The target was a TnsA endonuclease N-terminal domain-containing protein from Paenibacillus, possibly a single domain of it: MRHYQLPYTPIVMPRSKKYGNNYWNSKGPKVDRDVILYSDLEYDHWVRIETTPDVIEYCEQPLEITYVLNDKQHRTIFDMCELHRNGSRIFVEVKYEKT

The starting binder was a 126-residue nanobody: QVQLVESGGGSVQAGGSLRLSCAASGNTSRIYNLGWFRQAPGKEREGVAALSRFFRSTYYADSVKGRFTVSLDNAKNTVYLQMNSLKPEDTALYYCAATKRVIIGDPGYPGFYDYWGQGTQVTVSA

Predicted structure:
């Protein structure tokens, strides 16, 4: 089986109300480095992927995507990219469900 | 919470056609992949066809290429599977599935999908 190392470097989020002073910094066994996560939801997702055998590597905040909607430019950063042992890359947005 | 409801299953003779529908409802924003899976008795669930809304692309299992067509009505959040030239080996319970994940690689892998319908039976007689 061929292993891929993801080519992404985690994007460090600027300080703001959304990403202010609160974050989690944890050692990530699967990537053998510190991992910075910016919400309880991101942390919970991270725990799930660290304990999922088929996910062999991951990168938090892997890239920013720019797209155009109604002639306006928009940007988003996926919260996680996961490398599956079958070679697939899975990009995830981690968001609260509306109440 | 996303709910998926399949319809259009039934019995047909080999060589016939059926069209399956899957209506998605609930919080359907940011659903990036929708697809059809099937499971025959005693077999594992397998991917049949899928659409990526993010890439505007389609996926087909080799066993159905040229016979099945997947399509999407974005206004109704409804995905369709047109099945032509049906064979007895297409007999299975067909499931609609959806995910908020963006998949690069194998969009036919069931483990990448978060939401599943209850399934609709397709039976193809010789």
């Amino acid at each position: 089986m061929r292993h891929y190392q993801l080519p992404y470097t985690p994007i460090v989020m600027p300080r703001s109300k959304k990403y202010g002073n609160n974050y989690w910094n944890s050692k990530g066994p699967k990537v053998d480095r510190d991992v910075i996560l910016y919400s309880d939801l991101e942390y919970d997702h991270w725990v799930r992927i660290e304990t999922t055998p088929d996910v062999i590597e991951y990168c938090e905040q892997p890239l920013e995507i720019t797209y155009v909607l109604n002639d306006k430019q928009h940007r988003t950063i996926f919260d996680m990219c996961e490398l599956h042992r079958n070679g697939s890359r899975i990009f995830v947005e981690v968001k609260y469900e509306k109440t | 919470q996303v709910q998926l409801v399949e319809s259009g299953g039934g019995s047909v003779q080999a060589g016939g056609s059926l069209r399956l529908s899957c209506a998605a409802s609930g919080n359907t924003s940011r659903i990036y992949n929708l697809g059809w899976f099937r499971q025959a008795p005693g077999k594992e669930r397998e991917g049949v066809a899928a659409l990526s809304r993010f890439f505007r692309s389609t996926y087909y299992a080799d066993s159905v290429k040229g016979r099945f067509t997947v399509s999407l009505d974005n206004a109704k959040n409804t995905v369709y599977l047109q099945m032509n030239s049906l064979k007895p080996e297409d007999t299975a319970l067909y499931y609609c599935a959806a995910t908020k994940r963006v998949i690069i690689g194998d969009p036919g892998y069931p483990g990448f999908y978060d939401y599943w319908g209850q399934g609709t039976q397709v039976t193809v007689s010789a």

The site lay mostly on the target's β-strands. The binder's CDR3 paired backbone to backbone with target Arg89 and Phe91 and rested side chains on target Phe78, His84, Ser88 and Ile90. CDR2 touched target Ile65 and Phe78, while CDR1 made polar contacts with target Glu93. Residues are numbered sequentially along each chain, not by an antibody scheme. All structures and outcomes here were computed, and none was verified by measurement.

The first mutant carried F112Y in CDR3, where the binder's Phe112 lay against target His84, Ser88 and Ile90. Due to this mutation, the predicted interaction was severely undermined. No reliable binding arrangement emerged, which suggests that the spot could not accommodate an added hydroxyl. The starting design remained the running best.

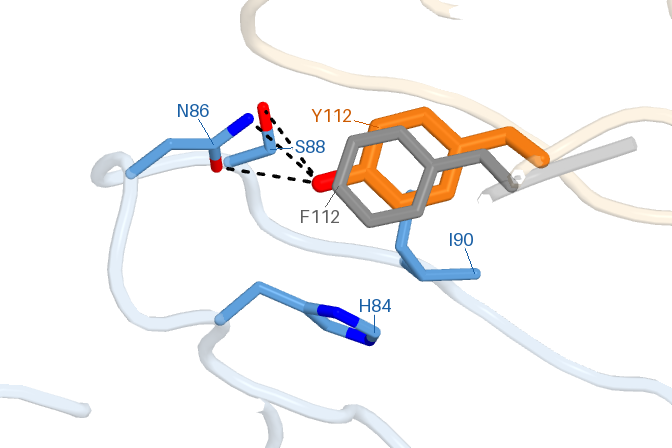
F112Y is shown with the old side chain in gray, the new one in orange, and target His84, Asn86, Ser88 and Ile90 in blue. Each close-up shows one of several predicted models, with close polar atoms joined by dashes; the discussion ignores those that don't recur across predictions.

G105L gave a side chain to a CDR3 glycine that only grazed target Ser88. The mutant was expected to bind far less avidly than the running best, and it could not be placed with confidence. The loop may need glycine's small size or its backbone freedom.

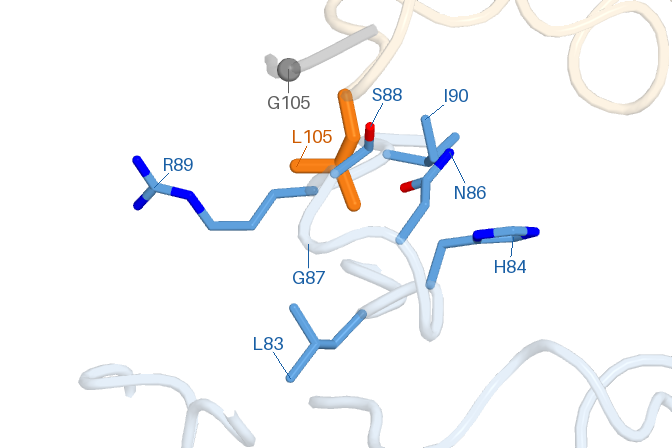
G105L is overlaid on the earlier pose, near target Gly87, Ser88 and Arg89.

I103M replaced the CDR3 isoleucine resting on target Ile90. Upon this mutation, the complex was predicted to form much less readily, and its geometry became uncertain. Methionine is also hydrophobic, but it lacks the β-branching that probably helped hold this stretch extended.

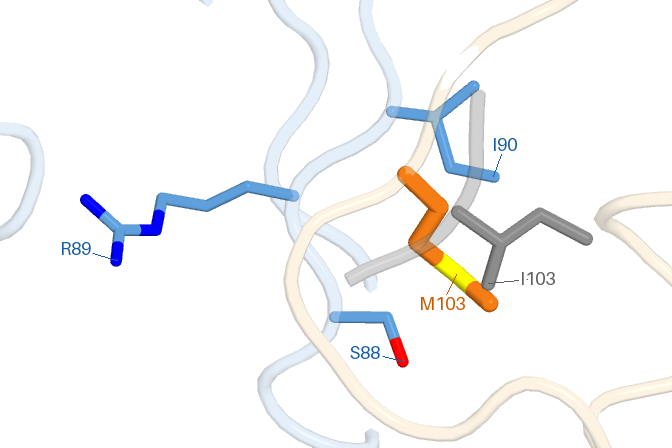
I103M appears beside target Ser88, Arg89 and Ile90.

Y109L removed the CDR3 ring that leaned on target His84. Predicted binding went down sharply. The mutant had no dependable pose, so contacts could not explain the loss, though branched leucine may fit poorly where a flat ring sat.

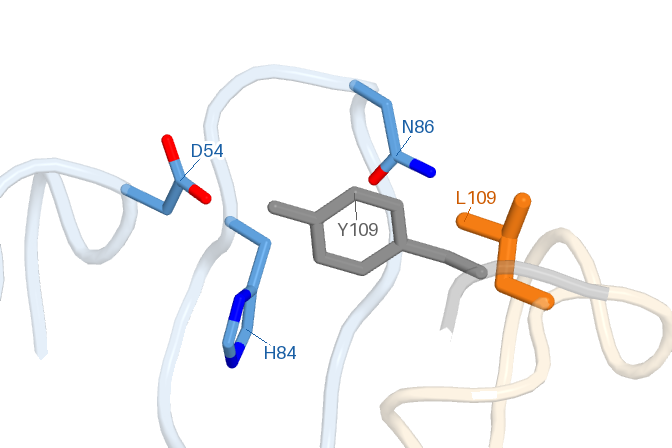
Y109L is drawn with target Asp54, His84 and Asn86.

V102N altered a CDR3 valine that touched target Phe78 and shared a backbone hydrogen bond with target Phe91. Due to the mutation, the modelled interaction was greatly weakened, leaving no convincing complex. A polar amide was probably costly to bury beside aromatic rings.

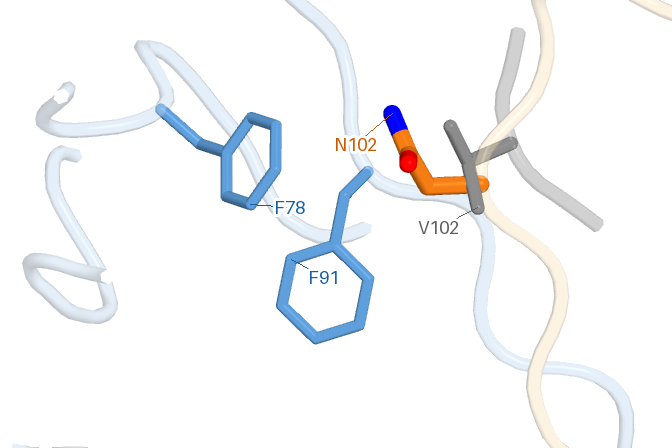
V102N is shown with target Phe78 and Phe91.

I104Y changed the CDR3 isoleucine that contacted target Arg89 and Phe91 and hydrogen-bonded to the Arg89 backbone. The mutant was expected to bind about as well as the running best, and it was not kept. The tyrosine retained the backbone bond and the packing with Arg89 but lost Phe91, which the binder's Val102 now touched. A position that binds partly through its backbone may allow some choice of side chain.

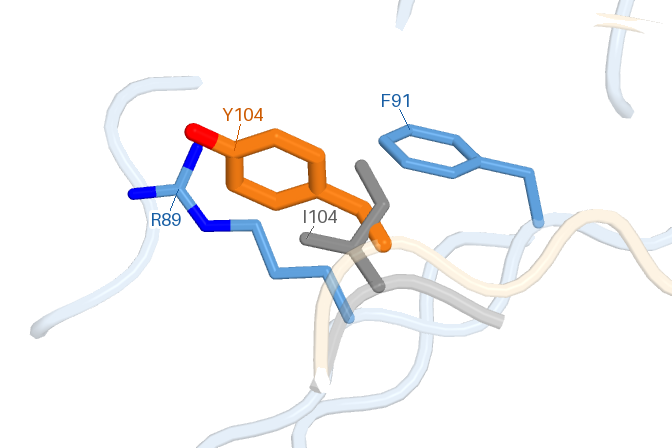
I104Y appears next to target Arg89 and Phe91.

F112M put a flexible chain in place of the binder's ring at target His84, Ser88 and Ile90. Upon this change, the complex was predicted to form far less readily. No trustworthy pose remained, hinting that hydrophobicity alone was insufficient here.

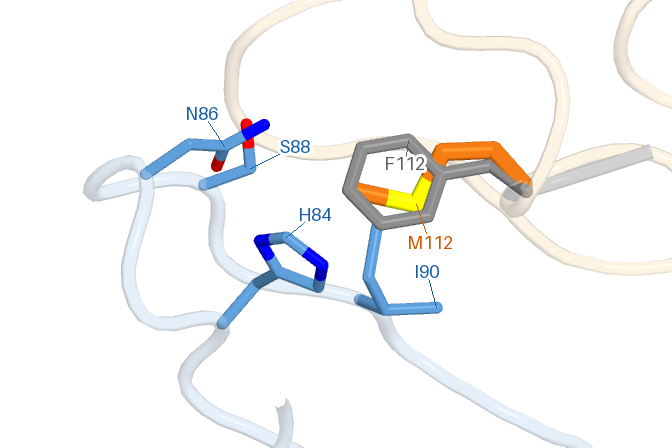
F112M is superimposed on the earlier pose, with target His84, Ser88 and Ile90.

V102R introduced a long, charged side chain where the binder's valine met target Phe78. Computed binding fell steeply, and the binder's placement became unclear. As with asparagine, a polar group seemed ill suited to this hydrophobic patch.

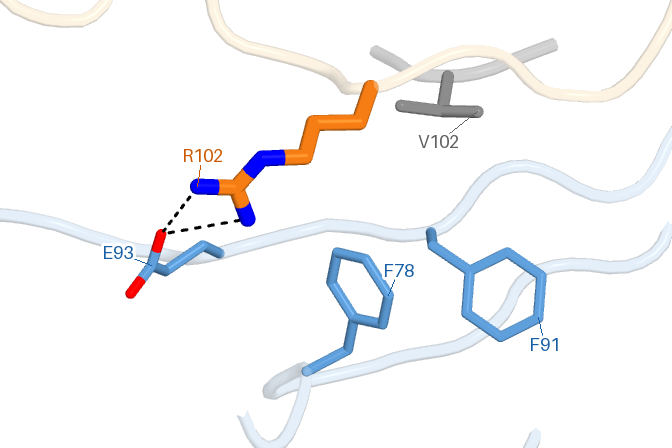
V102R is drawn among target Phe78, Phe91 and Glu93.

F112L exchanged the binder's ring at target His84, Ser88 and Ile90 for a branched aliphatic group. Due to the exchange, the predicted interaction was badly undermined. No well-defined complex resulted, perhaps because leucine could not reproduce the ring's broad, flat face.

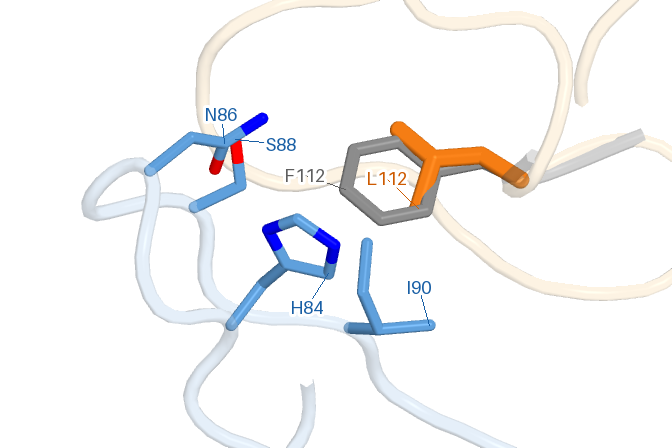
F112L is laid onto the earlier pose, beside target His84, Ser88 and Ile90.

F112I replaced the same ring, against the same target residues, with a side chain that branches nearer the backbone. This mutant was expected to bind much less avidly than the running best. It too lacked a reliable pose, so moving the branch apparently did not make up for the missing ring.

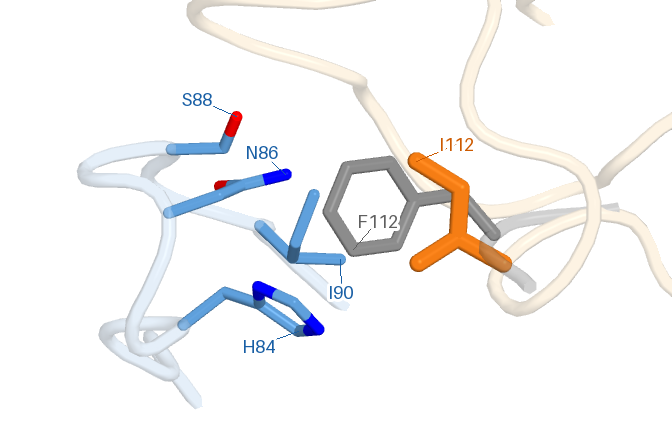
F112I is overlaid on the earlier pose, with target His84, Ser88 and Ile90.

Y32F, still on the starting design, removed the hydroxyl from a CDR1 tyrosine that hydrogen-bonded to target Glu93. Upon this mutation, the complex was predicted to form far more readily. The new ring settled against target Tyr67 and Leu69, and the binder's Arg53 gained a hydrogen bond to target Asn70. Without its hydroxyl, the ring presumably suited a hydrophobic surface worth more than the lost bond. This mutant became the running best, and Y32F was carried forward.

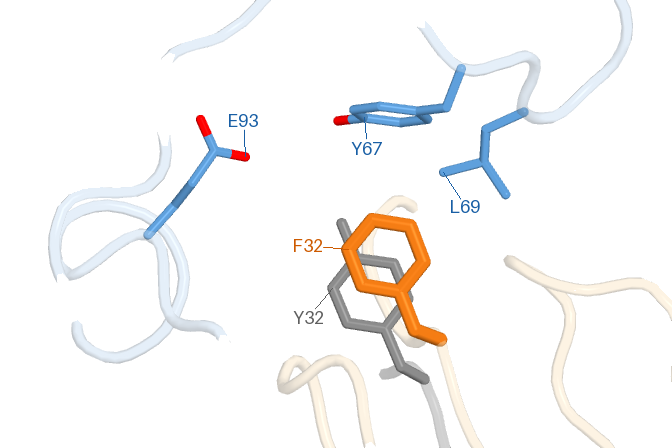
Y32F is shown with target Tyr67, Leu69 and Glu93.

F32L swapped that ring on target Tyr67 and Leu69 for leucine. Predicted binding went down by a wide margin. The binder's Leu32 held no consistent contact with the target, probably because it lacked the ring's reach and area.

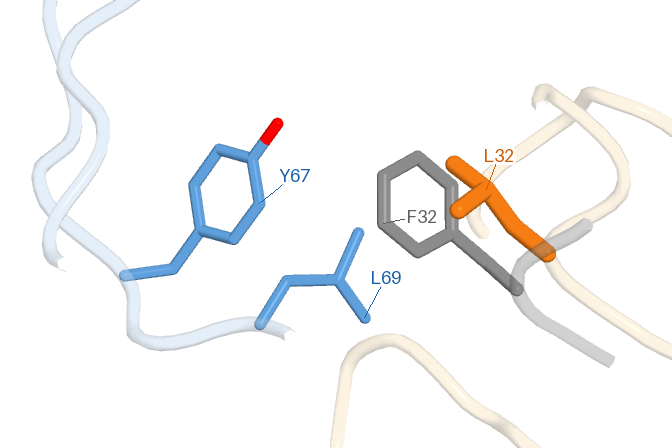
F32L appears beside target Tyr67 and Leu69.

F112V shrank the CDR3 side chain lying on target His84, Ser88 and Ile90. Due to this mutation, the modelled interaction was heavily impaired, with no credible pose. Valine was likely too small to span those residues.

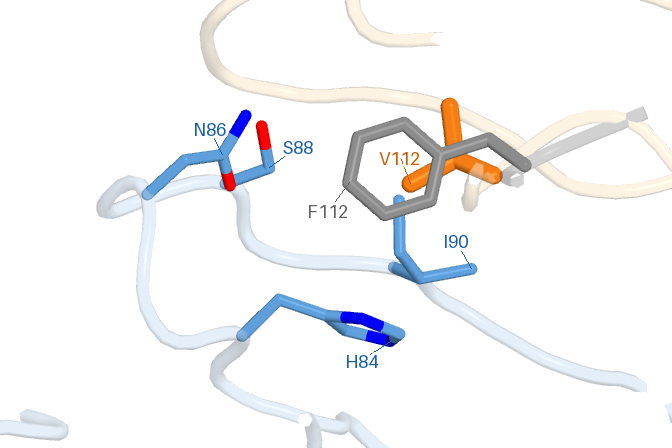
F112V is drawn with target His84, Asn86, Ser88 and Ile90.

F112M was then made on the design carrying Y32F, again replacing the ring at target His84, Ser88 and Ile90. The mutant was expected to bind far less avidly than the running best. Its placement was again uncertain, suggesting that the new CDR1 contacts could not compensate for this CDR3 ring.

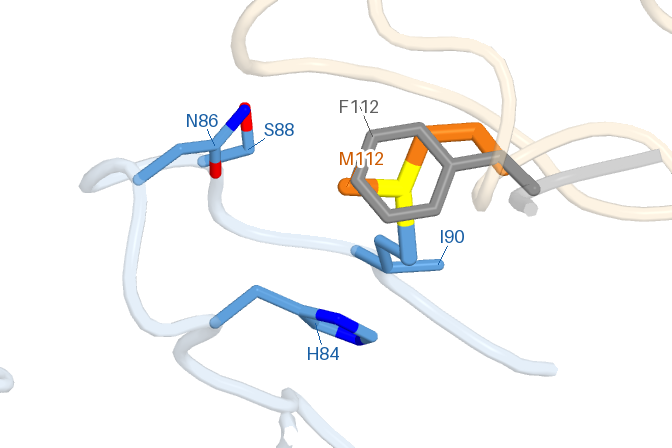
F112M is shown near target His84, Asn86, Ser88 and Ile90.

Y109H substituted a smaller ring for the binder's tyrosine on target His84. Upon this change, the complex was predicted to form about as readily, and the running best stood. The histidine merely brushed target Asn86, so packing on His84 seemed dispensable at this position. Given the leucine result, a flat or partly polar side chain may matter, though the contacts did not show why.

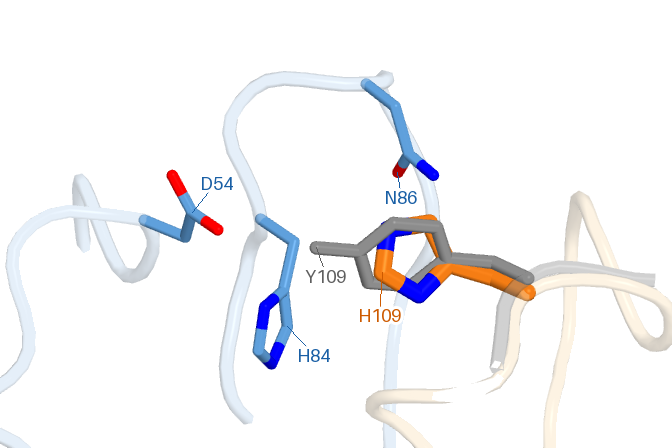
Y109H appears with target Asp54, His84 and Asn86.

R30L replaced a CDR1 arginine that, in the running best, lay against target Tyr96 and hydrogen-bonded to it. Computed binding went down, and the mutation was dropped. Leucine touched target Lys95 instead, which probably did not repay the lost packing and hydrogen bond.

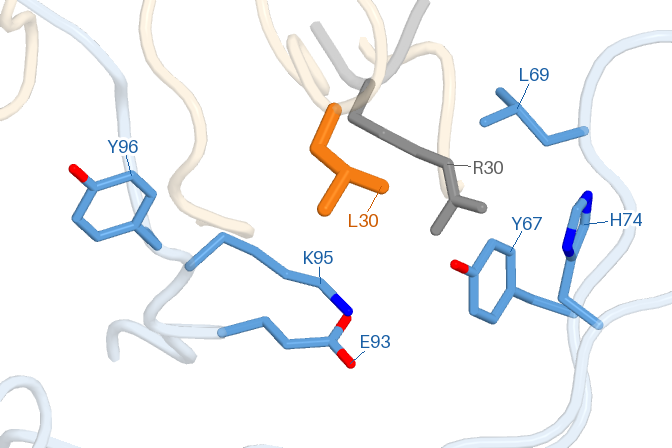
R30L is drawn near target Tyr67, Glu93, Lys95 and Tyr96.

V102W enlarged the CDR3 valine that touched target Phe78 and bonded to the backbone of target Phe91. Due to this mutation, the predicted interaction was reinforced, giving a new running best. Tryptophan preserved the backbone bond and contacted target Ile65, Phe78 and Phe91, so its large, mostly nonpolar ring plausibly filled a patch that had disfavored asparagine and arginine. Nearby, the binder's Phe32 traded target Leu69 for Ile65 and Phe78, its Phe54 picked up Leu69, and its Arg53 lost both a contact with Leu69 and the bond to Asn70.

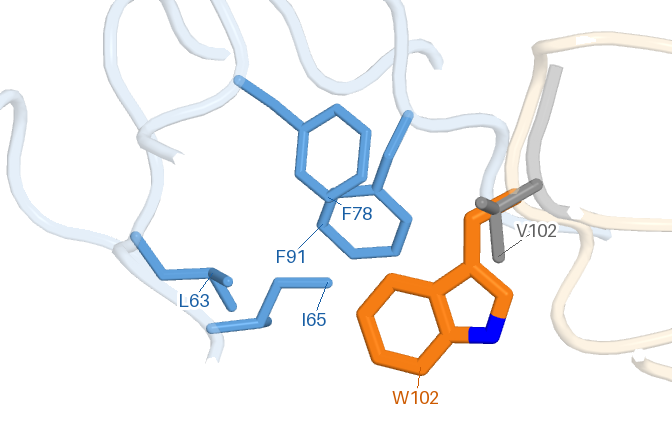
V102W is shown among target Leu63, Ile65, Phe78 and Phe91.

The best design overall was Y32F+V102W, which had a confidently modelled interface and was predicted to bind far better than the start: QVQLVESGGGSVQAGGSLRLSCAASGNTSRIFNLGWFRQAPGKEREGVAALSRFFRSTYYADSVKGRFTVSLDNAKNTVYLQMNSLKPEDTALYYCAATKRWIIGDPGYPGFYDYWGQGTQVTVSA

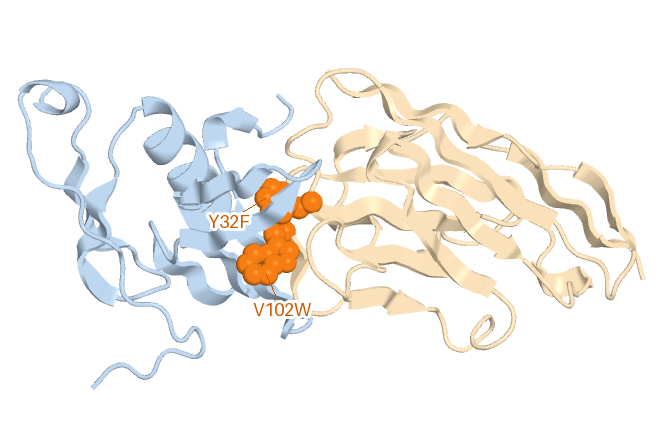
The whole final complex has the target in pale blue, the binder in pale orange, and the Y32F+V102W side chains as orange spheres.

Against this target, the predictions favored a CDR3 that paired its backbone with target Phe91 and Arg89 through binder positions 102 and 104, supported by aromatic packing. The gains came from phenylalanine at binder position 32 and tryptophan at 102, which together covered target Ile65, Tyr67, Phe78 and Phe91. At target His84, Ser88 and Ile90, the binder's Phe112 outperformed every replacement tried. The predictions also favored keeping the binder's Ile103 on target Ile90, its small Gly105, and its Arg30, which ended with a salt bridge to target Glu93 and a hydrogen bond to target Tyr67.

Binder position 104 tolerated tyrosine and 109 tolerated histidine, with no predicted gain. The predictions argued against polar or charged side chains at 102, a hydroxyl or a nonaromatic side chain at 112, methionine at 103, and leucine at 30, 32, 105 or 109.